# Side-chain swaps in a minibinder against HU-beta

A phenylalanine on a β-strand of the DNA-binding protein HU-beta lies where both helices of a 66-residue minibinder meet the target. Around it, the target's strands and helices form a broad, mostly hydrophobic surface.

Target sequence: MNKSHLIRAVSEKTDISKIKAGFVIDAITDAVTQSLASGDDVKITGFGTFEVKTRAERPGRNPKTGEAMTIPAARVPAFRAGKGLKEAVR

Starting binder: MSKREQLEFDAGLLAMGMEIFSELAKEAREEGDKEEAEKYLRAKEVFRDFMLADIKALEEEIEKEQ

A model of the two together, with the target as the first chain:
């Protein structure tokens, strides 16, 4: 997804300015980010759920040197699509 | 994030926007403001188009993994 192109497309199809379209898109992103940071999932009925996945610490290799290294544990945002995602957009 | 995971996440954000615009259009219609409702439905259509493009790209990434 290209944010600039999305903003322009929204502005062209509506009477909403590019500045306002940008604020709406940012507000959506911020709302998901804030909810996930608080430990809450974001469910979108018919589409799926935003959640935080945990990737465990694991052994790996430095891609430049080939030396063994530890890949640290991480919490990452993710979206788990529901089965009806394509159907819902038709 | 992998390319697949990024596409999934972006599609989710667009889907959330579509749900929000659907609700705003419904509220505007209930208040009798058909013109405002049409603006929200047009915004929803834009989000749907971008989401479908992301879903198509996601399907192509899944095929590469097979």

That phenylalanine is target Phe47. All structures and binding changes described here come from computer prediction, and none is measured experimentally. Each mutant is built on and compared with the baseline, the best design so far.

## Ile20Val

Binder Ile20, in the first helix, only grazes target Ile28. With valine, predicted binding is unchanged, and the baseline stays. Valine grazes the same residue, so the missing carbon probably contributes little.

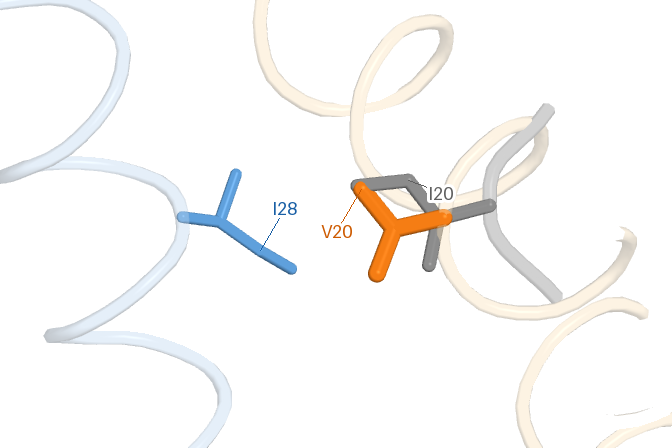
Ile20Val beside target Ile28, with the old side chain gray, the new one orange and target residues blue. Throughout, dashed lines are the polar contacts of just the one model drawn; the discussion ignores those that don't recur across predictions.

## Phe9Trp

Binder Phe9, in the first helix, rests on target strand residues Phe50, Pro77 and Ala78. Tryptophan brings a predicted gain and enters the baseline. It keeps those contacts and adds target Val32 and Leu36, while binder Leu13 leaves Val32. An aromatic side chain with longer reach probably fills this hydrophobic patch better.

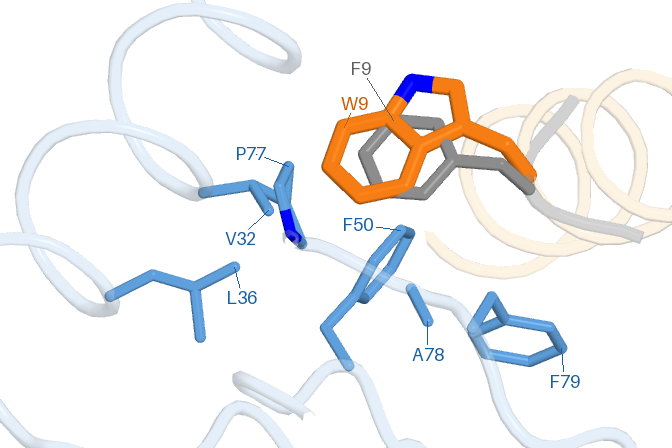
Phe9Trp among target Val32, Leu36, Phe50 and Pro77.

## Ile55Val

In the second helix, binder Ile55 lies against target Leu85 and Val89. Shortening it to valine is computed to be neutral, so isoleucine remains. Valine reaches both partners, which may explain the tolerance.

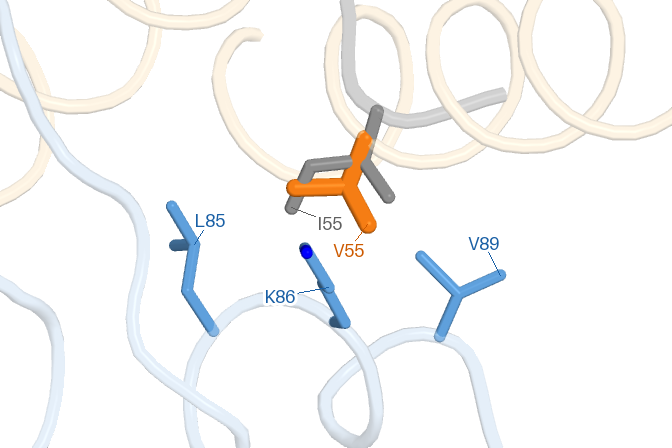
Ile55Val with target Leu85, Lys86 and Val89.

## Trp9Tyr

Binder Trp9 spans target Val32, Leu36, Phe50, Pro77 and Ala78. Tyrosine leaves predicted binding about the same, and the baseline keeps tryptophan. The new ring trades Val32 and Leu36 for target Phe79, while binder Leu13 regains Val32. Either extended aromatic seems able to cover the patch.

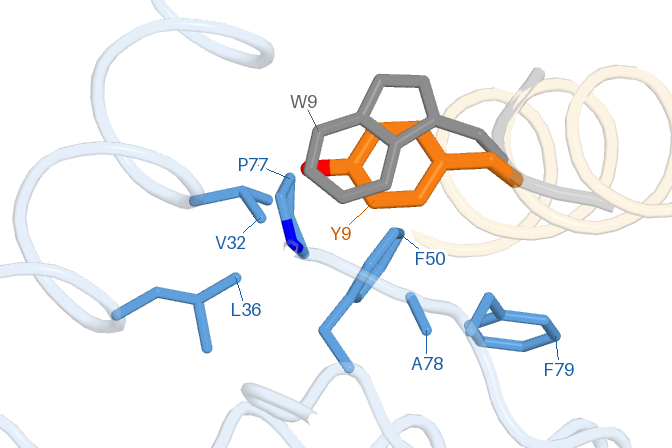
Trp9Tyr near target Val32, Leu36, Phe50 and Phe79.

## Trp9Leu

Leucine now replaces binder Trp9, which bridges the target's helix at Val32 and strand at Phe50. The predicted loss is large, and the swap is dropped. The model cannot place this mutant reliably. Leucine is hydrophobic, but presumably lacks the reach and flat face of a ring.

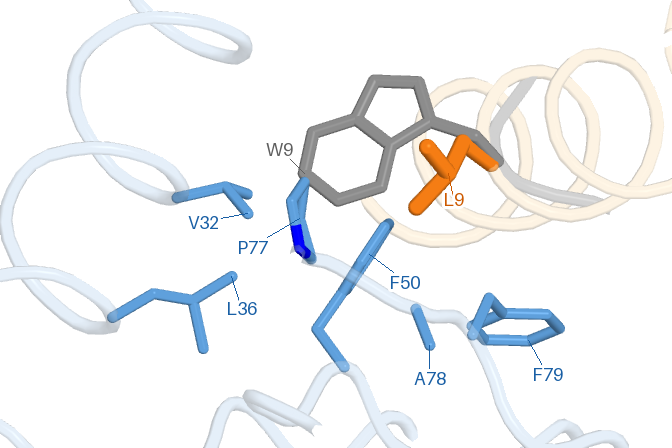
Trp9Leu with target Val32, Phe50, Pro77 and Ala78.

## Glu19Gln

Binder Glu19, in the first helix, leans on target Ile44. Predicted binding is unchanged with glutamine, which is not adopted. It keeps that contact and hydrogen-bonds to the backbone of target Thr45, while binder Ala15 loses Ile44. Removing the charge and adding this bond apparently bring little net benefit.

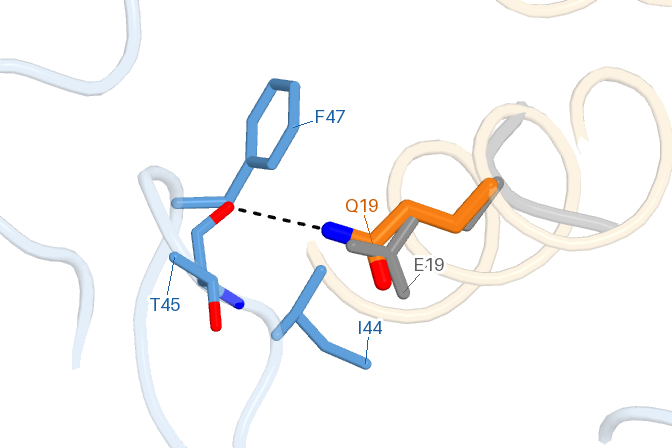
Glu19Gln beside target Ile44, Thr45 and Phe47.

## Val46Trp

Binder Val46, in the second helix, sits against Ala9, Val10 and Lys13 on a target helix. The tryptophan mutant is far less likely to bind, by the model, and valine stays. No dependable complex emerges; the indole is probably too bulky to fit between the helices.

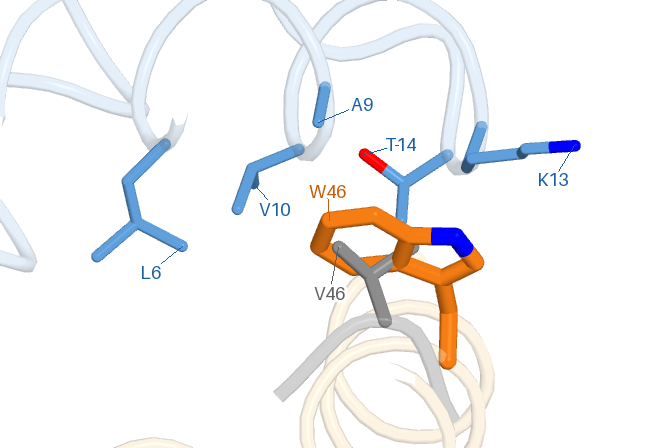
Val46Trp facing target Ala9, Val10 and Lys13.

## Leu14Tyr and Ala43Lys

Binder Leu14, in the first helix, contacts target Met1 and Leu6, while Ala43, in the second, skims target Val10 and Thr14. Together the swaps are computed to be strongly unfavorable, and neither is kept. The binder's placement becomes uncertain. Both add bulk and polarity near nonpolar groups, so either could be responsible.

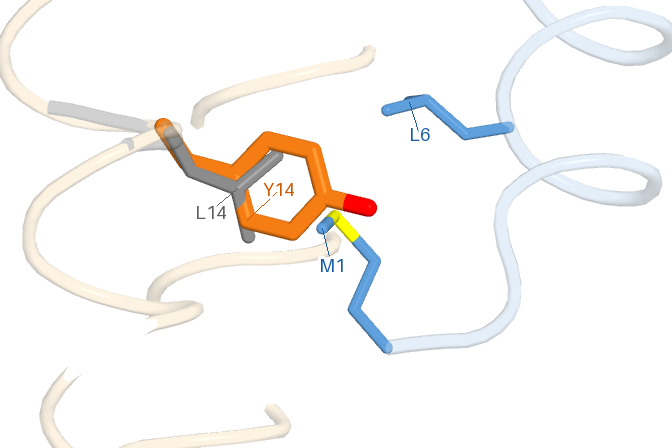
Leu14Tyr, overlaid on the earlier design's pose, with target Met1 and Leu6.

## Ala43Asn

Binder Ala43, lightly touching target Val10 and Thr14, now changes alone to asparagine. Predicted binding is sharply reduced, so alanine remains. There is no trustworthy structure to inspect, but the position may lack room for a larger, polar group. Asparagine also suits helices less well than alanine.

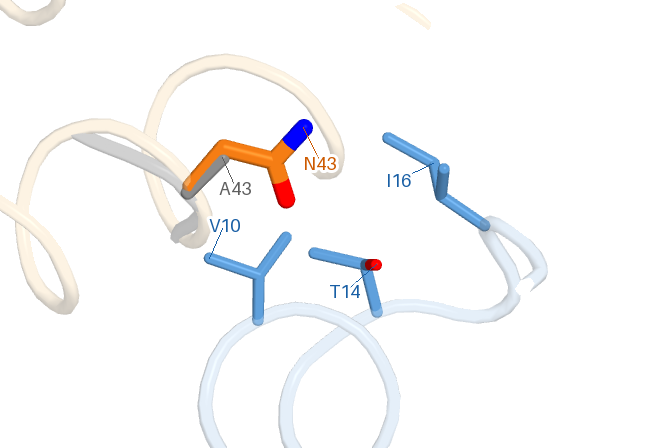
Ala43Asn, overlaid on the earlier design's pose, with target Val10, Thr14 and Ile16.

## Glu19Arg and Met51Leu

Binder Glu19 touches target Ile44, and Met51, in the binder's second helix, touches target Phe47. With arginine and leucine in their places, predicted binding is improved, and both join the baseline.

Arg19 only brushes target Ile44 and Thr45, while Leu51 meets target Val89. Elsewhere, binder Glu5 forms a salt bridge with target Lys53, and binder Lys39 reaches target Thr14 and Ile16. Binder Phe21 and Asp54 lose target Val24 and Met1, respectively. The gain may reflect a resettling of the interface, and cannot be assigned to either swap alone.

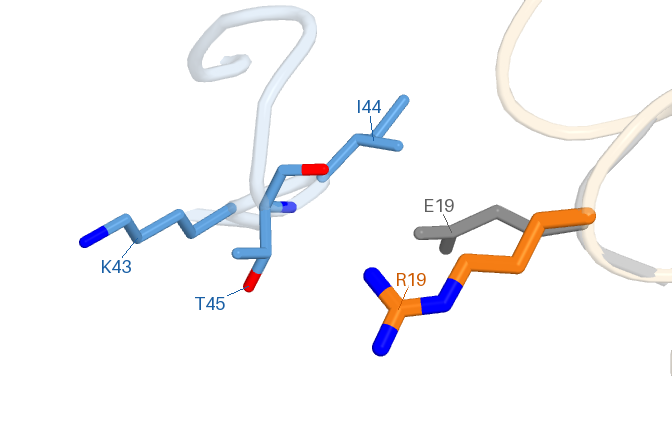
Glu19Arg alongside target Lys43, Ile44 and Thr45.

## Leu14Ile and Gly17Phe

Binder Leu14 covers target Met1 and Leu6; one turn along, Gly17 just reaches target Ile28. The pair of swaps gives a large predicted loss and is discarded. No reliable binding arrangement is found. A phenyl ring may collide with the target helix, although isoleucine's branching near the backbone could also disturb the fit.

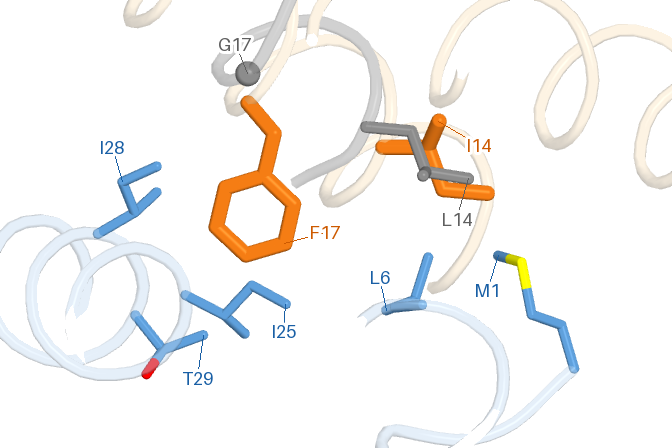
Leu14Ile and Gly17Phe with target Met1, Leu6, Ile25 and Ile28.

## Trp9Leu and Leu13Ile

In this baseline, binder Trp9 contacts target Val32, Phe50, Pro77 and Ala78, and its helical neighbor Leu13 shares Phe50. By the model, the double mutant is much less likely to bind, and it is set aside. Its position on the target is unresolved. Losing the ring probably suffices, given the earlier Trp9Leu result, so the effect of Leu13Ile remains unknown.

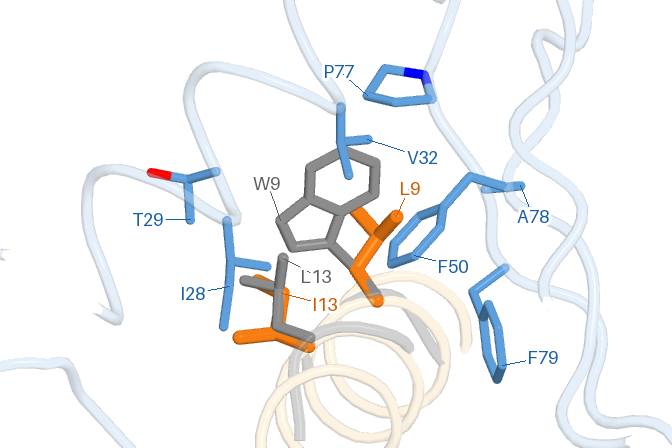
Trp9Leu and Leu13Ile near target Val32, Phe50 and Pro77.

## Met16Phe

Binder Met16, in the first helix, lies between target Ile28 and Ile44. Phenylalanine produces a large predicted gain and is carried forward. Its ring keeps both partners and adds target Val32 and Val42. Binder Ala11, Leu13 and Arg19 also settle against target Phe47, Val32 and Ile44, respectively, although some contacts lapse, including binder Glu5's salt bridge. A broad, rigid ring likely fills this hollow between helix and strand better than flexible methionine.

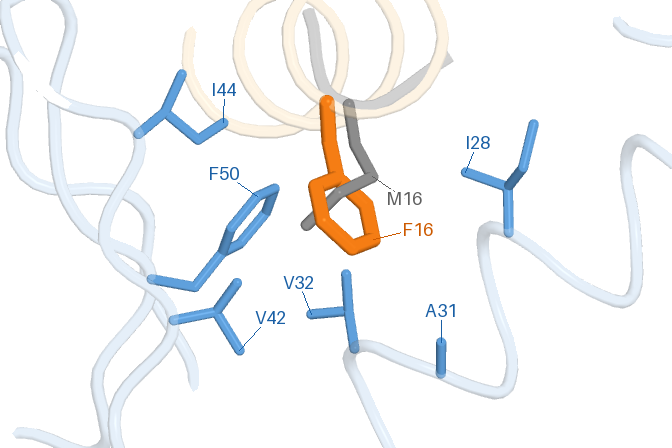
Met16Phe among target Ile28, Val32, Val42 and Ile44.

## Ile55Val and Glu59Tyr

Toward the end of the second helix, binder Ile55 now touches target Leu85 and Ala88, and binder Glu59 touches target Val89. The combination is computed to be highly unfavorable, and the baseline stands. Val55 retains Leu85, and both new residues meet target Lys86 in place of Ala88 and Val89. Binder Ala11, Ala15 and Phe21 lose contacts too. Tyrosine is the likelier cause, since Ile55Val alone is neutral, though on an earlier baseline.

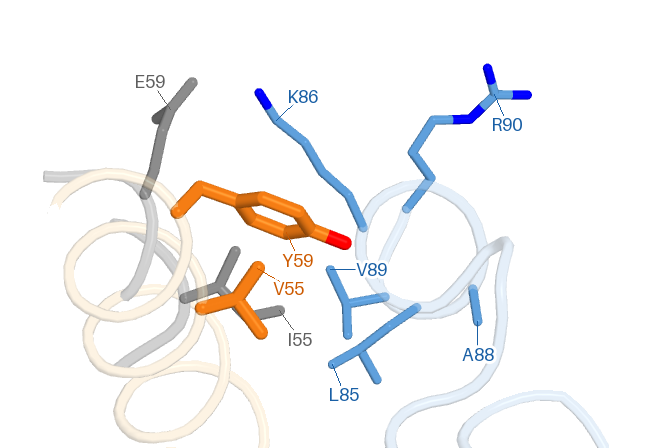
Ile55Val and Glu59Tyr with target Leu85, Lys86, Ala88 and Val89.

## Phe16Ile and Phe47Ile

Binder Phe16 nestles among target Ile28, Val32, Val42 and Ile44. The binder's own Phe47, in its second helix, contacts target Leu6, Val10, Ile25 and Ile28. With isoleucine at both positions, predicted binding is greatly reduced, and both rings are retained. Binder Ile16 gains target Phe50 but loses Val32 and Val42, while Ile47 scarcely reaches Leu6 and Val10. Both hollows are probably underfilled, though their shares of the loss cannot be separated.

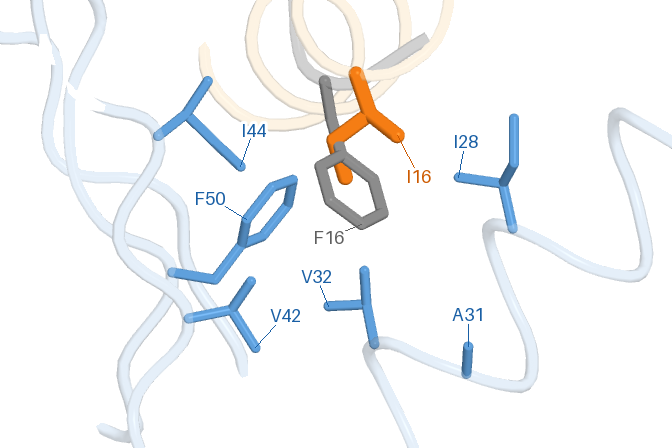
Phe16Ile with target Ile28, Val32, Ile44 and Phe50.

## Gly12Leu

Binder Gly12, in the first helix, makes faint contact with target Ile44, Phe47, Phe50 and Phe79. Leucine causes a large predicted loss and is not kept. The model finds no convincing complex. Having no side chain probably lets glycine bring the helix close to the target's strands.

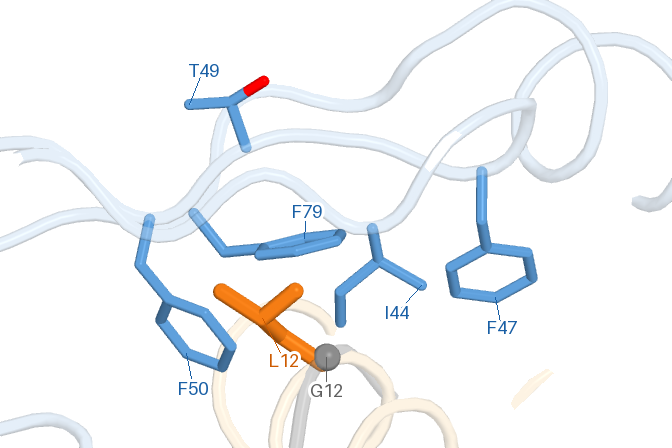
Gly12Leu, overlaid on the earlier design's pose, with target Ile44, Phe47, Phe50 and Phe79.

## Phe9Trp, Met16Phe, Glu19Arg and Met51Leu together

The best design carries these four swaps. Its predicted binding is greatly improved over the start, and its interface is modelled with confidence.

Final binder: MSKREQLEWDAGLLAFGMRIFSELAKEAREEGDKEEAEKYLRAKEVFRDFLLADIKALEEEIEKEQ

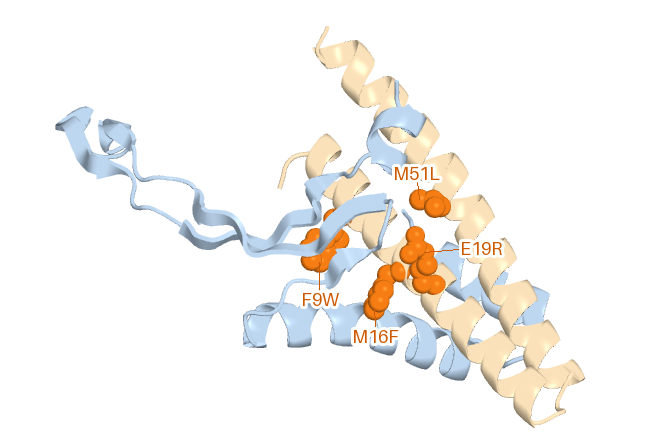
The whole final complex, with the target pale blue, the binder pale orange and side chains that differ from the start as orange spheres.

The predictions favor a binder that fills HU-beta's hydrophobic hollows with rings: tryptophan or tyrosine at binder position 9, over target Phe50 and Pro77, and phenylalanine at position 16, between target Ile28 and Ile44. Binder Leu14 and Phe47, both against target Leu6, appear worth keeping, as does Glu59, though each is changed only in a pair. Binder Arg19 and Leu51 are favored together, while positions 20 and 55 accept isoleucine or valine.

Where the chains approach closely, the predictions favor the binder's small residues: Gly12, Ala43, Val46 and possibly Gly17. They argue against enlarging these, even where the contacts look sparse, and against replacing the interface rings with branched aliphatic side chains.